# A nanobody against a helical surface of a DUF86 protein

A tyrosine, with its broad aromatic ring and hydrogen-bonding hydroxyl, was the most distinctive residue of the site examined here. It lay on a largely helical surface of a DUF86 domain-containing protein from the Rhizobium/Agrobacterium group, and the binder was a nanobody (VHH).

Target sequence: MTTQGPVYYLDRMQKAADEACLFVRGMNGAAFAGNKLVQSAVAYSLCVIGAAAVELLEKHPEFEPEHPEVRWNELRDMGKRLLFDEASMGVEDLWTAVAHAVPELLSQLEAIRHWRAEGE

Starting nanobody: QLQLVESGGGLVQAGGSMRLSCAASGTSDNWIRGWHRQAPGKQRELVARIVQLLSAYDDSVKGRFTISRDNTKNTVYLQMNSLKVEDTAVYYCAATEPTPYSYLGIKTYWGQGTQVTVSS

The predicted pose of the binder on its target:
């Protein structure tokens, strides 16, 4: 079993977050609400983000207290909800996640990578 | 060609334990794996799912069942404890290709099923 450094899991989170944003590029909430294919793709990406976050924290438990700005519990809970039942998040909640929470997460991930590159 | 092979079913007394296994050929470890069950005269229902280290359960089995996996064997397990007569069903394992379309049911593969019978 290969254990990777934190950057490996952060990259997986960022990739899924970037894809979610790509899927909704140019959409507003009304367009999103009318597109079940895009809704399903976003739900999948959010589940992947949650799965990567859980793996990061399992492999590198010190990471959570080092980066409290990230809403780790919310990411995990979202991933579990969507893994079991896509309908557990309504269309409005999915939109709020991809339109607001995911961009916030992307900003946080970029800042974390910057800090690590600076040796801080 | 993906193949799923369930094993471990059989007869067990109420309150007992049983472990189901689902070996897969041709998957990678980022596939969504799960267990479903179908009682006589009932619709097939989702019991548990796992992707990476993230797992989720139906409320009726939380605390009693545990899904886990062994990536070196491409095998997923369902540990069933404190079994009840109402857990009697044919149990099917499932594997879904990890794509944005996973929740649409596209590329979901099923095992042949294994009977679990819980006697009073």
């Amino acid at each position: 079993m290969t254990t990777q450094g934190p950057v490996y899991y952060l990259d997986r989170m960022q990739k899924a977050a970037d894809e979610a944003c790509l899927f909704v590029r140019g959409m507003n909430g009304a367009a999103f609400a009318g597109n079940k294919l895009v809704q399903s793709a976003v739900a999948y990406s959010l589940c992947v983000i949650g799965a990567a976050a859980v793996e990061l924290l399992e492999k590198h438990p010190e990471f959570e207290p080092e980066h409290p700005e990230v809403r780790w519990n919310e990411l995990r809970d979202m991933g579990k909800r969507l893994l079991f039942d896509e309908a557990s998040m309504g269309v409005e909640d999915l939109w709020t996640a991809v339109a607001h929470a995911v961009p916030e997460l992307l900003s946080q991930l970029e800042a974390i990578r910057h800090w690590r590159a600076e040796g801080e | 060609q993906l193949q799923l092979v369930e094993s471990g079913g059989g007869l067990v007394q109420a309150g007992g334990s049983m472990r189901l296994s689902c070996a897969a050929s041709g998957t990678s470890d980022n596939w969504i794996r799960g267990w479903h069950r179908q009682a006589p005269g009932k619709q097939r229902e989702l019991v548990a799912r796992i992707v990476q280290l993230l797992s989720a359960y139906d409320d009726s089995v939380k605390g009693r069942f545990t899904i886990s996996r062994d990536n070196t064997k491409n095998t997923v397990y369902l540990q069933m404890n404190s079994l009840k007569v109402e857990d009697t069903a044919v149990y099917y394992c499932a594997a879904t290709e990890p794509t944005p379309y996973s929740y649409l049911g596209i590329k979901t593969y099923w095992g042949q099923g294994t009977q679990v019978t819980v006697s009073s």

All structures and effects on binding came from computational prediction, not from experiment. Residues were numbered sequentially along each chain, rather than by an antibody convention.

In the starting model, the binder's CDR3 loop lay over that tyrosine, target Tyr44, and its neighbours. CDR2 stretched from target Leu83 and Phe84 to the acidic pair Glu55 and Glu58. Each mutant was built from, and compared with, the baseline, meaning the best design up to that point.

## 1. L53E

The swap L53E replaced a CDR2 leucine that rested against target Glu55 and Glu58. Predicted binding was greatly reduced. The mutant could not be placed reliably on the target, so its contacts were unknown, but repulsion between the new carboxylate and the target glutamates was a plausible cause.

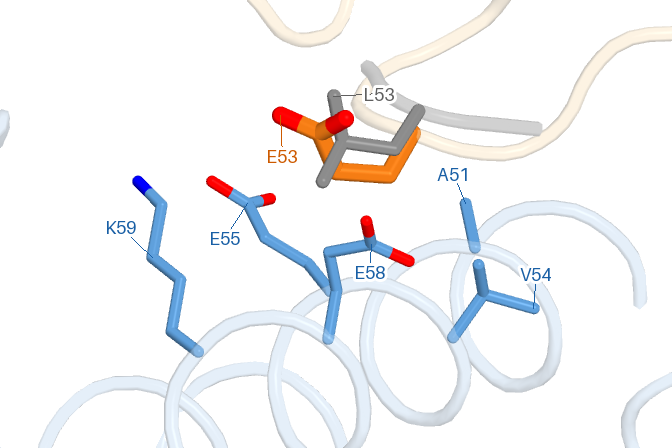
L53E near target Glu55, Glu58 and Lys59, with the old side chain in gray, the new one in orange and target residues in blue. Throughout, dashed lines are the polar contacts of just the one model drawn; the text counts only contacts that most of the models share.

## 2. R49V, A56F and Y57M

This mutant combined R49V, A56F and Y57M in CDR2. Arg49 had lain against target Leu83 and hydrogen-bonded to its backbone, Ala56 had touched Leu83 and Phe84, and Tyr57 had grazed Phe84. Together, the swaps were predicted to impair binding severely. No dependable model of the complex emerged. Loss of the arginine's hydrogen bond or crowding by the phenylalanine could have contributed, but the effects were not separable.

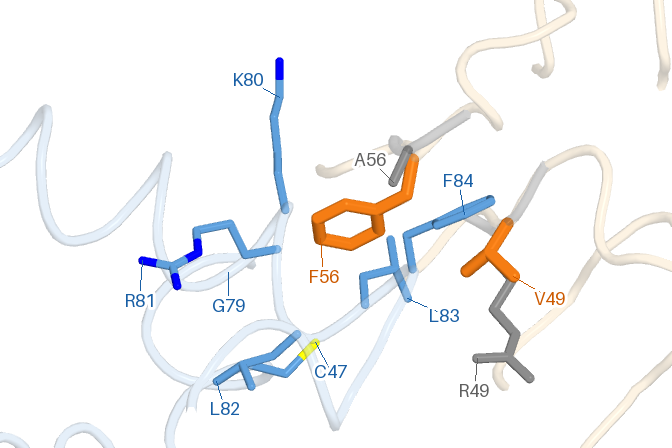
R49V and A56F near target Leu83 and Phe84, with the mutant laid onto the baseline pose.

## 3. S28D, L53E and S55T

Here S28D in CDR1 accompanied L53E and S55T in CDR2. Ser28 had no lasting contact, Leu53 met target Glu55 and Glu58, and Ser55 brushed target Lys80 and Leu83. The mutant was predicted to bind far more weakly. Asp28 and Thr55 behaved like the serines they replaced, while Glu53 still touched Glu55 but brought its negative charge near both target glutamates. This arrangement supported repulsion as the explanation for the first mutant.

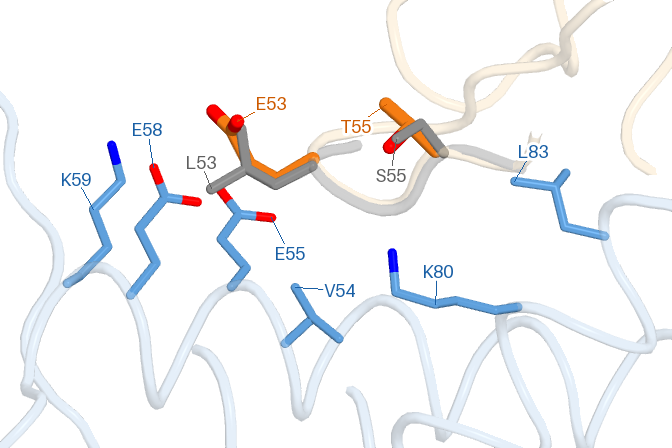
L53E and S55T with target Glu55, Glu58, Lys80 and Leu83.

## 4. A56D, D58G and P100L

The swaps A56D and D58G altered CDR2, where Ala56 touched target Leu83 and Phe84 and Asp58 touched Phe84. In CDR3, P100L replaced a proline seated on target Phe23 and Ala41. Predicted binding was sharply reduced, and the nanobody's position became uncertain. Placing a charge against hydrophobic side chains, as A56D would have done, is generally costly, although the other swaps may also have mattered.

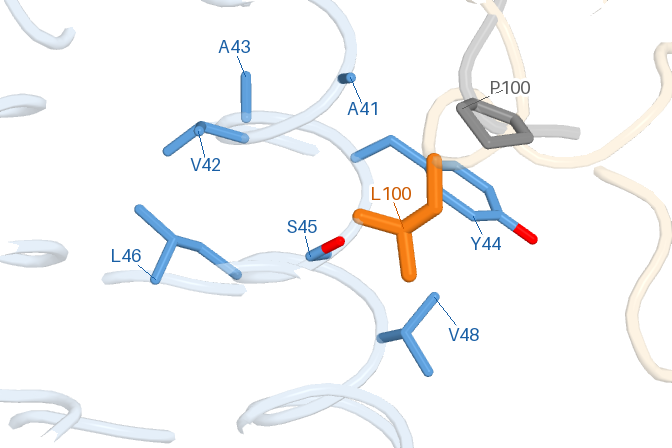
P100L near target Ala41 and Tyr44, with the mutant superimposed on the baseline pose.

## 5. P100L

On its own, P100L exchanged the proline on target Phe23 and Ala41 for a longer, more flexible residue. The swap was predicted to impair binding. Leu100 lay against target Glu19 instead. Binder Asn30 and Ile32 gained contacts with Tyr44, and Gln52 bonded to the backbone of target Ala52. However, Tyr101 left target Leu37, and Tyr103 lost both target Ala43 and its hydrogen bond to Leu82. The proline's rigid ring had probably helped position these neighbouring tyrosines.

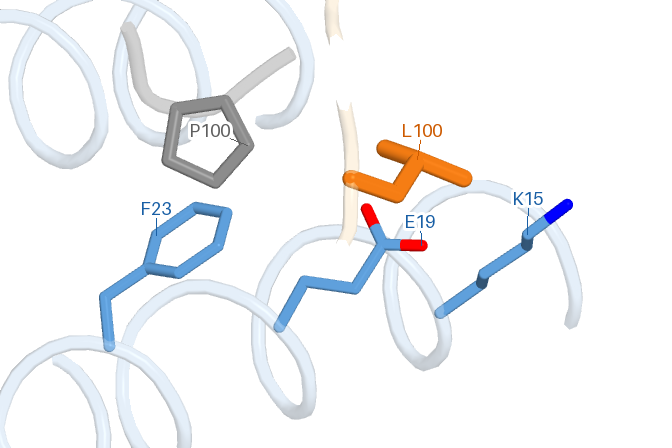
P100L with target Lys15, Glu19 and Phe23, the old binder laid onto the new pose.

## 6. D58W, P98V and S102L

This mutant carried D58W in CDR2 with P98V and S102L in CDR3. Asp58 had touched target Phe84, while the backbone of Pro98 had hydrogen-bonded to target Tyr44 and Ser102 had leaned on the same tyrosine. Much weaker binding was predicted, with no trustworthy pose. Each replacement was bulkier than the original, so crowding was possible, but no single swap could be blamed.

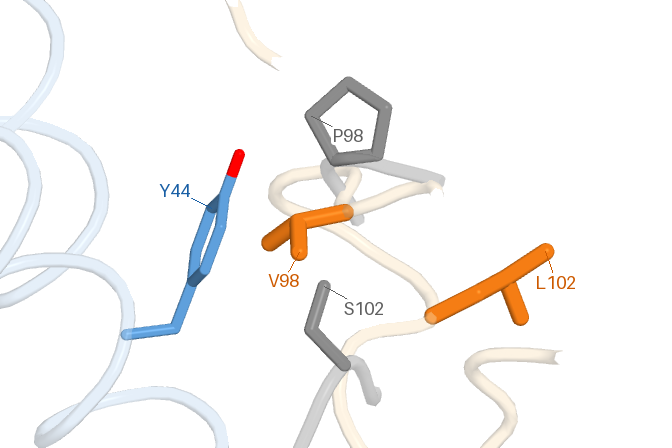
P98V and S102L around target Tyr44, with the mutant laid onto the baseline pose.

## 7. L53E, P100S and Y103G

The swaps L53E, P100S and Y103G removed the leucine beside the target's acidic pair, the proline on Phe23 and Ala41, and a CDR3 tyrosine. That tyrosine had touched target Ala43, Tyr44 and Glu86 and hydrogen-bonded to the backbone of Leu82. Predicted binding was reduced.

Glu53 again faced like charges, Ser100 only grazed Phe23, Gly103 had no stable partner, and Tyr101 lost target Leu37. The pose shifted, bringing binder Asn30 and Ile32 to Tyr44 and Arg49 into a salt bridge with target Glu86. These gains may explain why the penalty was smaller than for L53E alone.

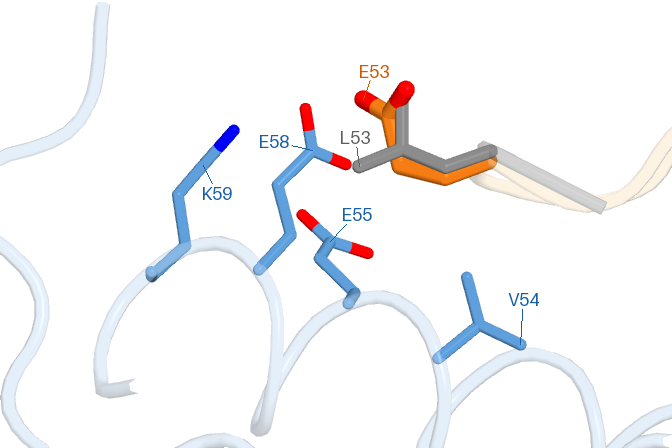
L53E with target Val54, Glu55, Glu58 and Lys59.

## 8. Q52D, T99S and T108E

The CDR2 swap Q52D came with T99S and T108E in CDR3. Gln52 had rested on target Ala51, Thr99 had skimmed Tyr44, and Thr108 had made no persistent contact. The mutant was predicted to bind more tightly and became the baseline, carrying all three swaps forward.

Asp52 formed a salt bridge with target Arg12, despite lying near the like charge of Glu55. Ser99 and Glu108 added no contacts, although binder Pro100 now reached Tyr44. The salt bridge was the most evident explanation, but Q52D was never tested alone.

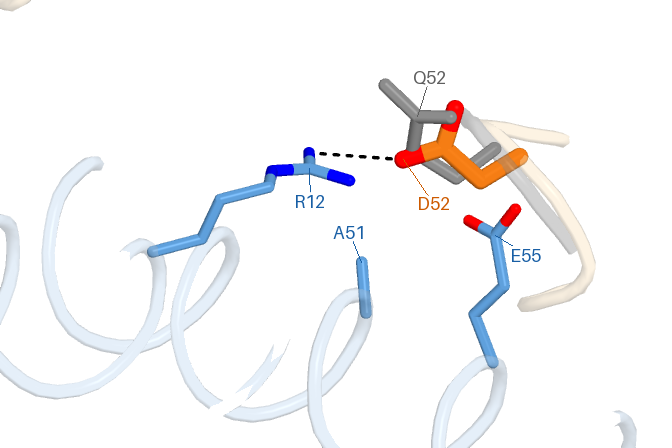
Q52D with target Arg12, Ala51 and Glu55.

## 9. N30D

In CDR1, N30D put a negative charge in place of an asparagine that had no regular contact with the target. Predicted binding was reduced. Asp30 also lacked a partner, so the contacts did not explain the result.

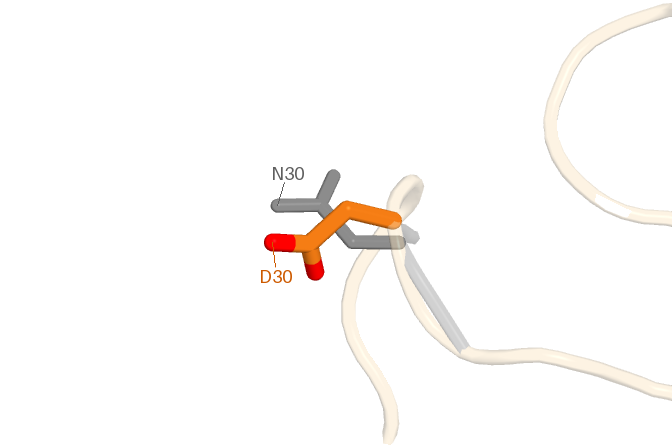
N30D, with no target residue near enough to be drawn.

## 10. P100S

The swap P100S replaced the CDR3 proline, which in this baseline sat on target Ala41 and Tyr44. It was predicted to impair binding strongly. Ser100 kept no consistent hold on the target. A small polar residue presumably supplied neither the proline's nonpolar surface nor its restraint on the loop.

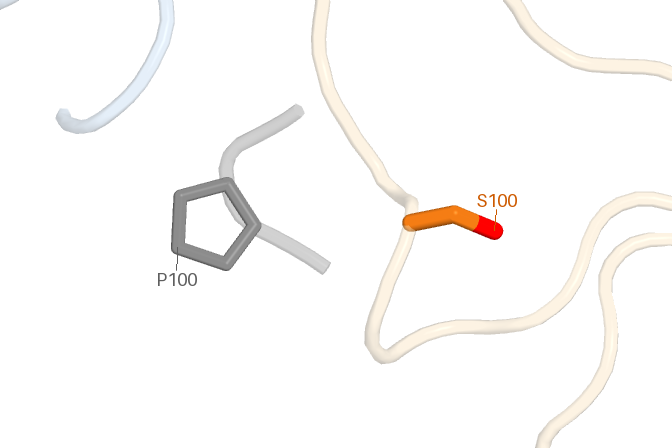
P100S with the old binder laid onto the new pose and no target residue close enough to show.

## 11. P98F

With P98F, an aromatic side chain replaced the other CDR3 proline, which lay against target Tyr44. This mutant was predicted to bind much more weakly. Phe98 touched target Ser40, Ala43 and Tyr44, but the nanobody shifted and Leu53 lost Glu55 and Glu58. New contacts elsewhere, including a salt bridge from binder Arg49 to target Glu86, evidently did not compensate. The large ring seemed to fit only at the expense of the original arrangement.

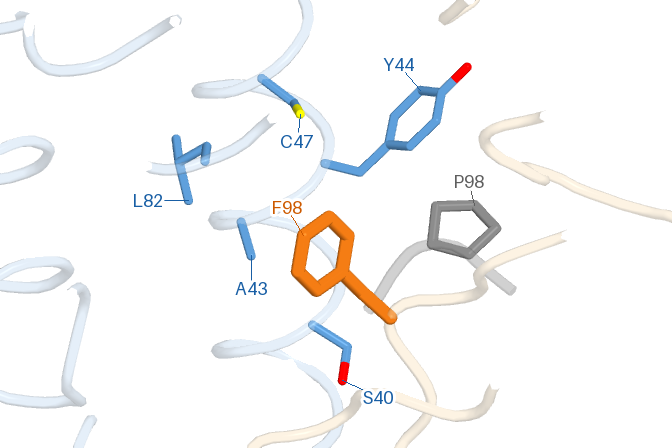
P98F with target Ser40, Ala43 and Tyr44, the old binder superimposed on the new pose.

## 12. S99V

The swap S99V changed the serine between the CDR3 prolines, which made only glancing contact with target Tyr44. Predicted binding was greatly reduced. Val99 found no stable partner. Binder Pro100 gained target Ser40, and Tyr103 took over Leu37 from Tyr101 while losing Ala43. In CDR2, Leu53 lost target Glu58. Branching alone was an unlikely cause, since the similarly shaped threonine had occupied this position earlier, so the loop may have needed a hydroxyl here.

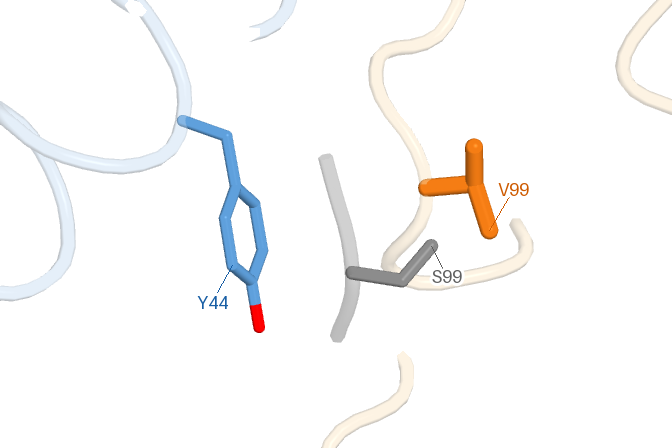
S99V beside target Tyr44.

## 13. Y103G

In this mutant, Y103G removed the CDR3 side chain that touched target Ala43, Tyr44, Leu82 and Glu86, at a position that also hydrogen-bonded to the Leu82 backbone. Weaker binding was predicted. The nanobody adopted a different pose, in which Gly103 merely brushed target Lys36. The tyrosine had probably steadied the orientation by bridging separate stretches of the target.

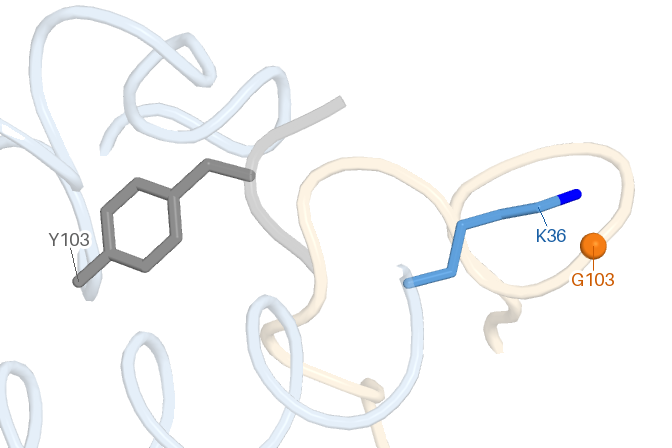
Y103G near target Lys36, with the old binder laid onto the new pose.

## 14. N30D, L53E and P98F

The swaps N30D, L53E and P98F spanned all three loops. Asn30 had no fixed partner, Leu53 lay on target Glu55 and Glu58, and Pro98 lay on Tyr44. The combination was predicted to impair binding severely. In a different pose, Asp30 grazed Tyr44, Phe98 met Ala43 and Tyr44, and Glu53 formed a hydrogen bond to target Tyr8 and a salt bridge with Arg12. Each swap had been unfavorable alone, and the new polar contacts apparently could not offset their costs.

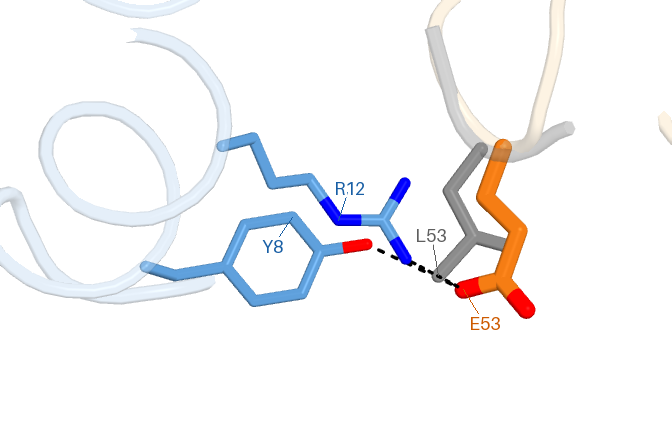
L53E with target Tyr8 and Arg12, the old binder laid onto the new pose.

## 15. V51L

The swap V51L lengthened a hydrophobic CDR2 side chain that touched target Leu83. Predicted binding was improved, and this mutant became the baseline. Leu51 retained Leu83 and also reached target Cys47, Val48 and Ala51, suggesting that it filled a nonpolar space for which valine was too short. Elsewhere, binder Ile32 gained Leu83. Target Tyr44 lost Pro100 but gained contact with Ser102 and a hydrogen bond to the Ser99 backbone.

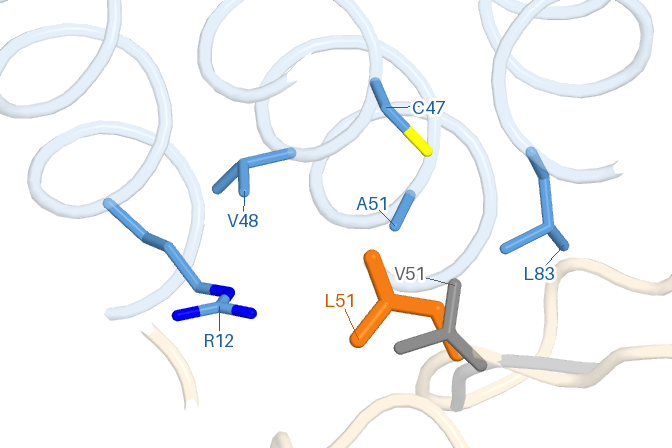
V51L among target Cys47, Val48, Ala51 and Leu83.

## 16. R49I, L51M and Y103N

This mutant combined R49I, L51M and Y103N. Arg49 and Tyr103 had hydrogen-bonded to the target backbone at Leu83 and Leu82, respectively, and Leu51 had nestled among Cys47, Val48, Ala51 and Leu83. It was predicted to bind far more weakly and could not be docked with confidence. The shorter residues at positions 49 and 103 may have been unable to preserve those bonds, although a cost from methionine could not be excluded.

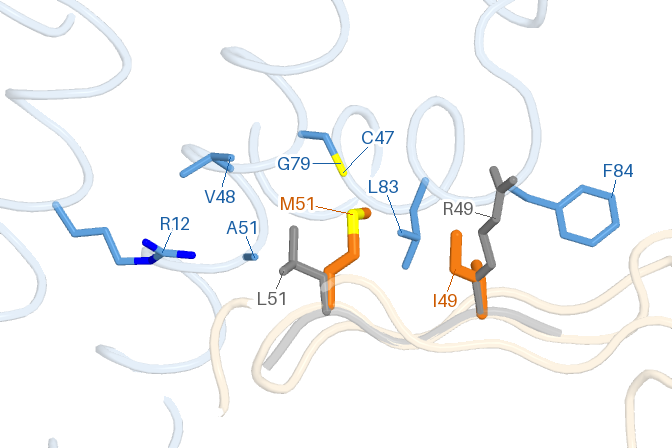
L51M and R49I near target Cys47, Val48 and Leu83, with the mutant laid onto the baseline pose.

## 17. P100S

The swap P100S recurred on the baseline containing Leu51, where the proline touched target Phe23 and Ala41. Predicted binding was reduced. Ser100 only skimmed Phe23, binder Ser99 and Ser102 lost their contacts with Tyr44, and Tyr101 lost Leu37. These neighbouring losses again suggested that the proline organized the loop.

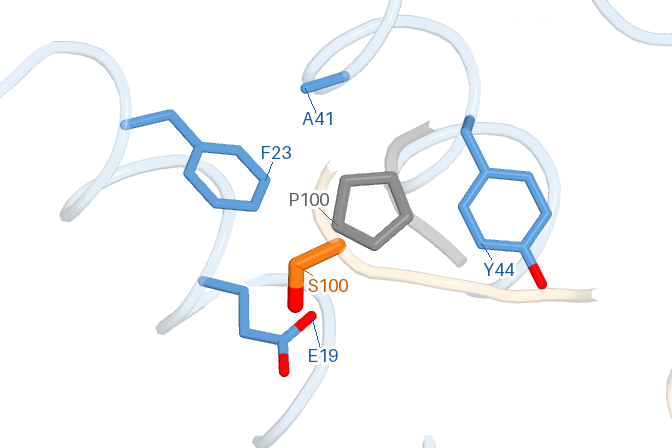
P100S with target Glu19, Phe23, Ala41 and Tyr44.

## 18. E97R

In CDR3, E97R reversed the charge of a residue with no sustained target contact. The swap was predicted to impair binding. Arg97 did not engage the target either, but Tyr44 lost its hydrogen bond to binder Ser99 and its contact with Ser102. An indirect effect on loop shape was a possible explanation.

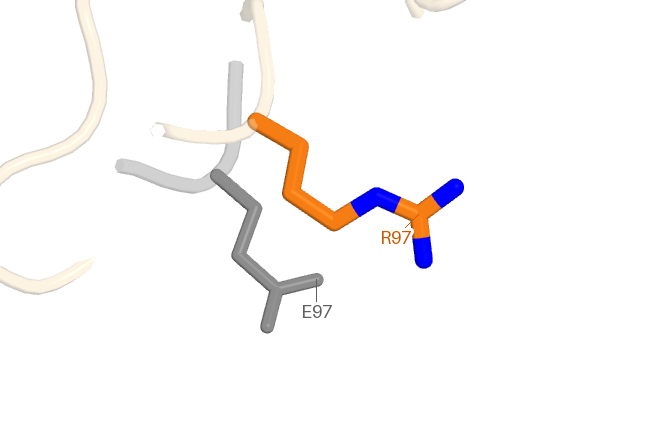
E97R, with no target residue within drawing range.

## The resulting design and what the predictions favored

The best design was mutant 15, which carried V51L, Q52D, T99S and T108E. It was predicted to bind far more tightly than the starting nanobody, and its interface was modelled with confidence.

Final sequence: QLQLVESGGGLVQAGGSMRLSCAASGTSDNWIRGWHRQAPGKQRELVARILDLLSAYDDSVKGRFTISRDNTKNTVYLQMNSLKVEDTAVYYCAATEPSPYSYLGIKEYWGQGTQVTVSS

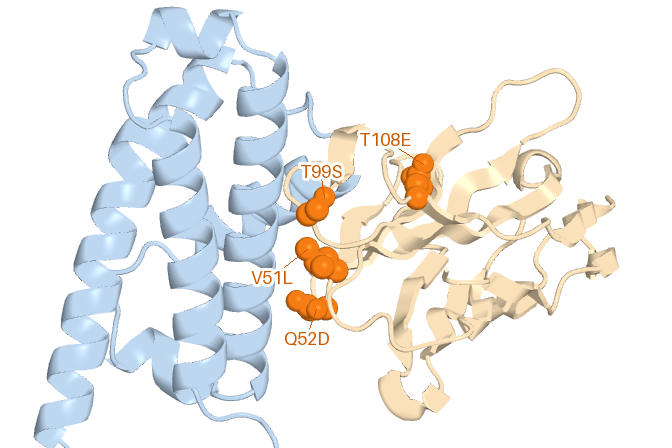
The whole final complex, with the target in pale blue, the binder in pale orange and side chains that differ from the start as orange spheres.

In CDR2, the predictions favored close hydrophobic coverage of target Leu83 and its surroundings. Leucine suited binder position 51 better than valine, the only improvement traced to a single swap. Binder Ile32, Leu54 and Ala56 also covered Leu83, and Arg49 hydrogen-bonded to its backbone, while Ala56, Asp58 and framework Leu46 met target Phe84. These supporting residues were never varied alone, so their individual importance remained uncertain.

Charge appeared to need precise placement. An aspartate at binder position 52 reached target Arg12 and belonged to a favorable combination. At adjacent position 53, which faced target Glu55 and Glu58, uncharged leucine was preferred, and every mutant with glutamate had reduced predicted binding.

Around target Tyr44, the predictions favored a CDR3 with rigid prolines at positions 98 and 100, a small polar residue at 99, and a tyrosine at 103 reaching across to the target's Leu82 backbone. Binder Tyr101 and Ser102 completed this surface against target Leu37 and Tyr44. The predictions argued against replacing either proline, putting valine at 99 or removing the ring at 103. They also disfavored the charge changes N30D and E97R, even though neither position was in steady contact with the target.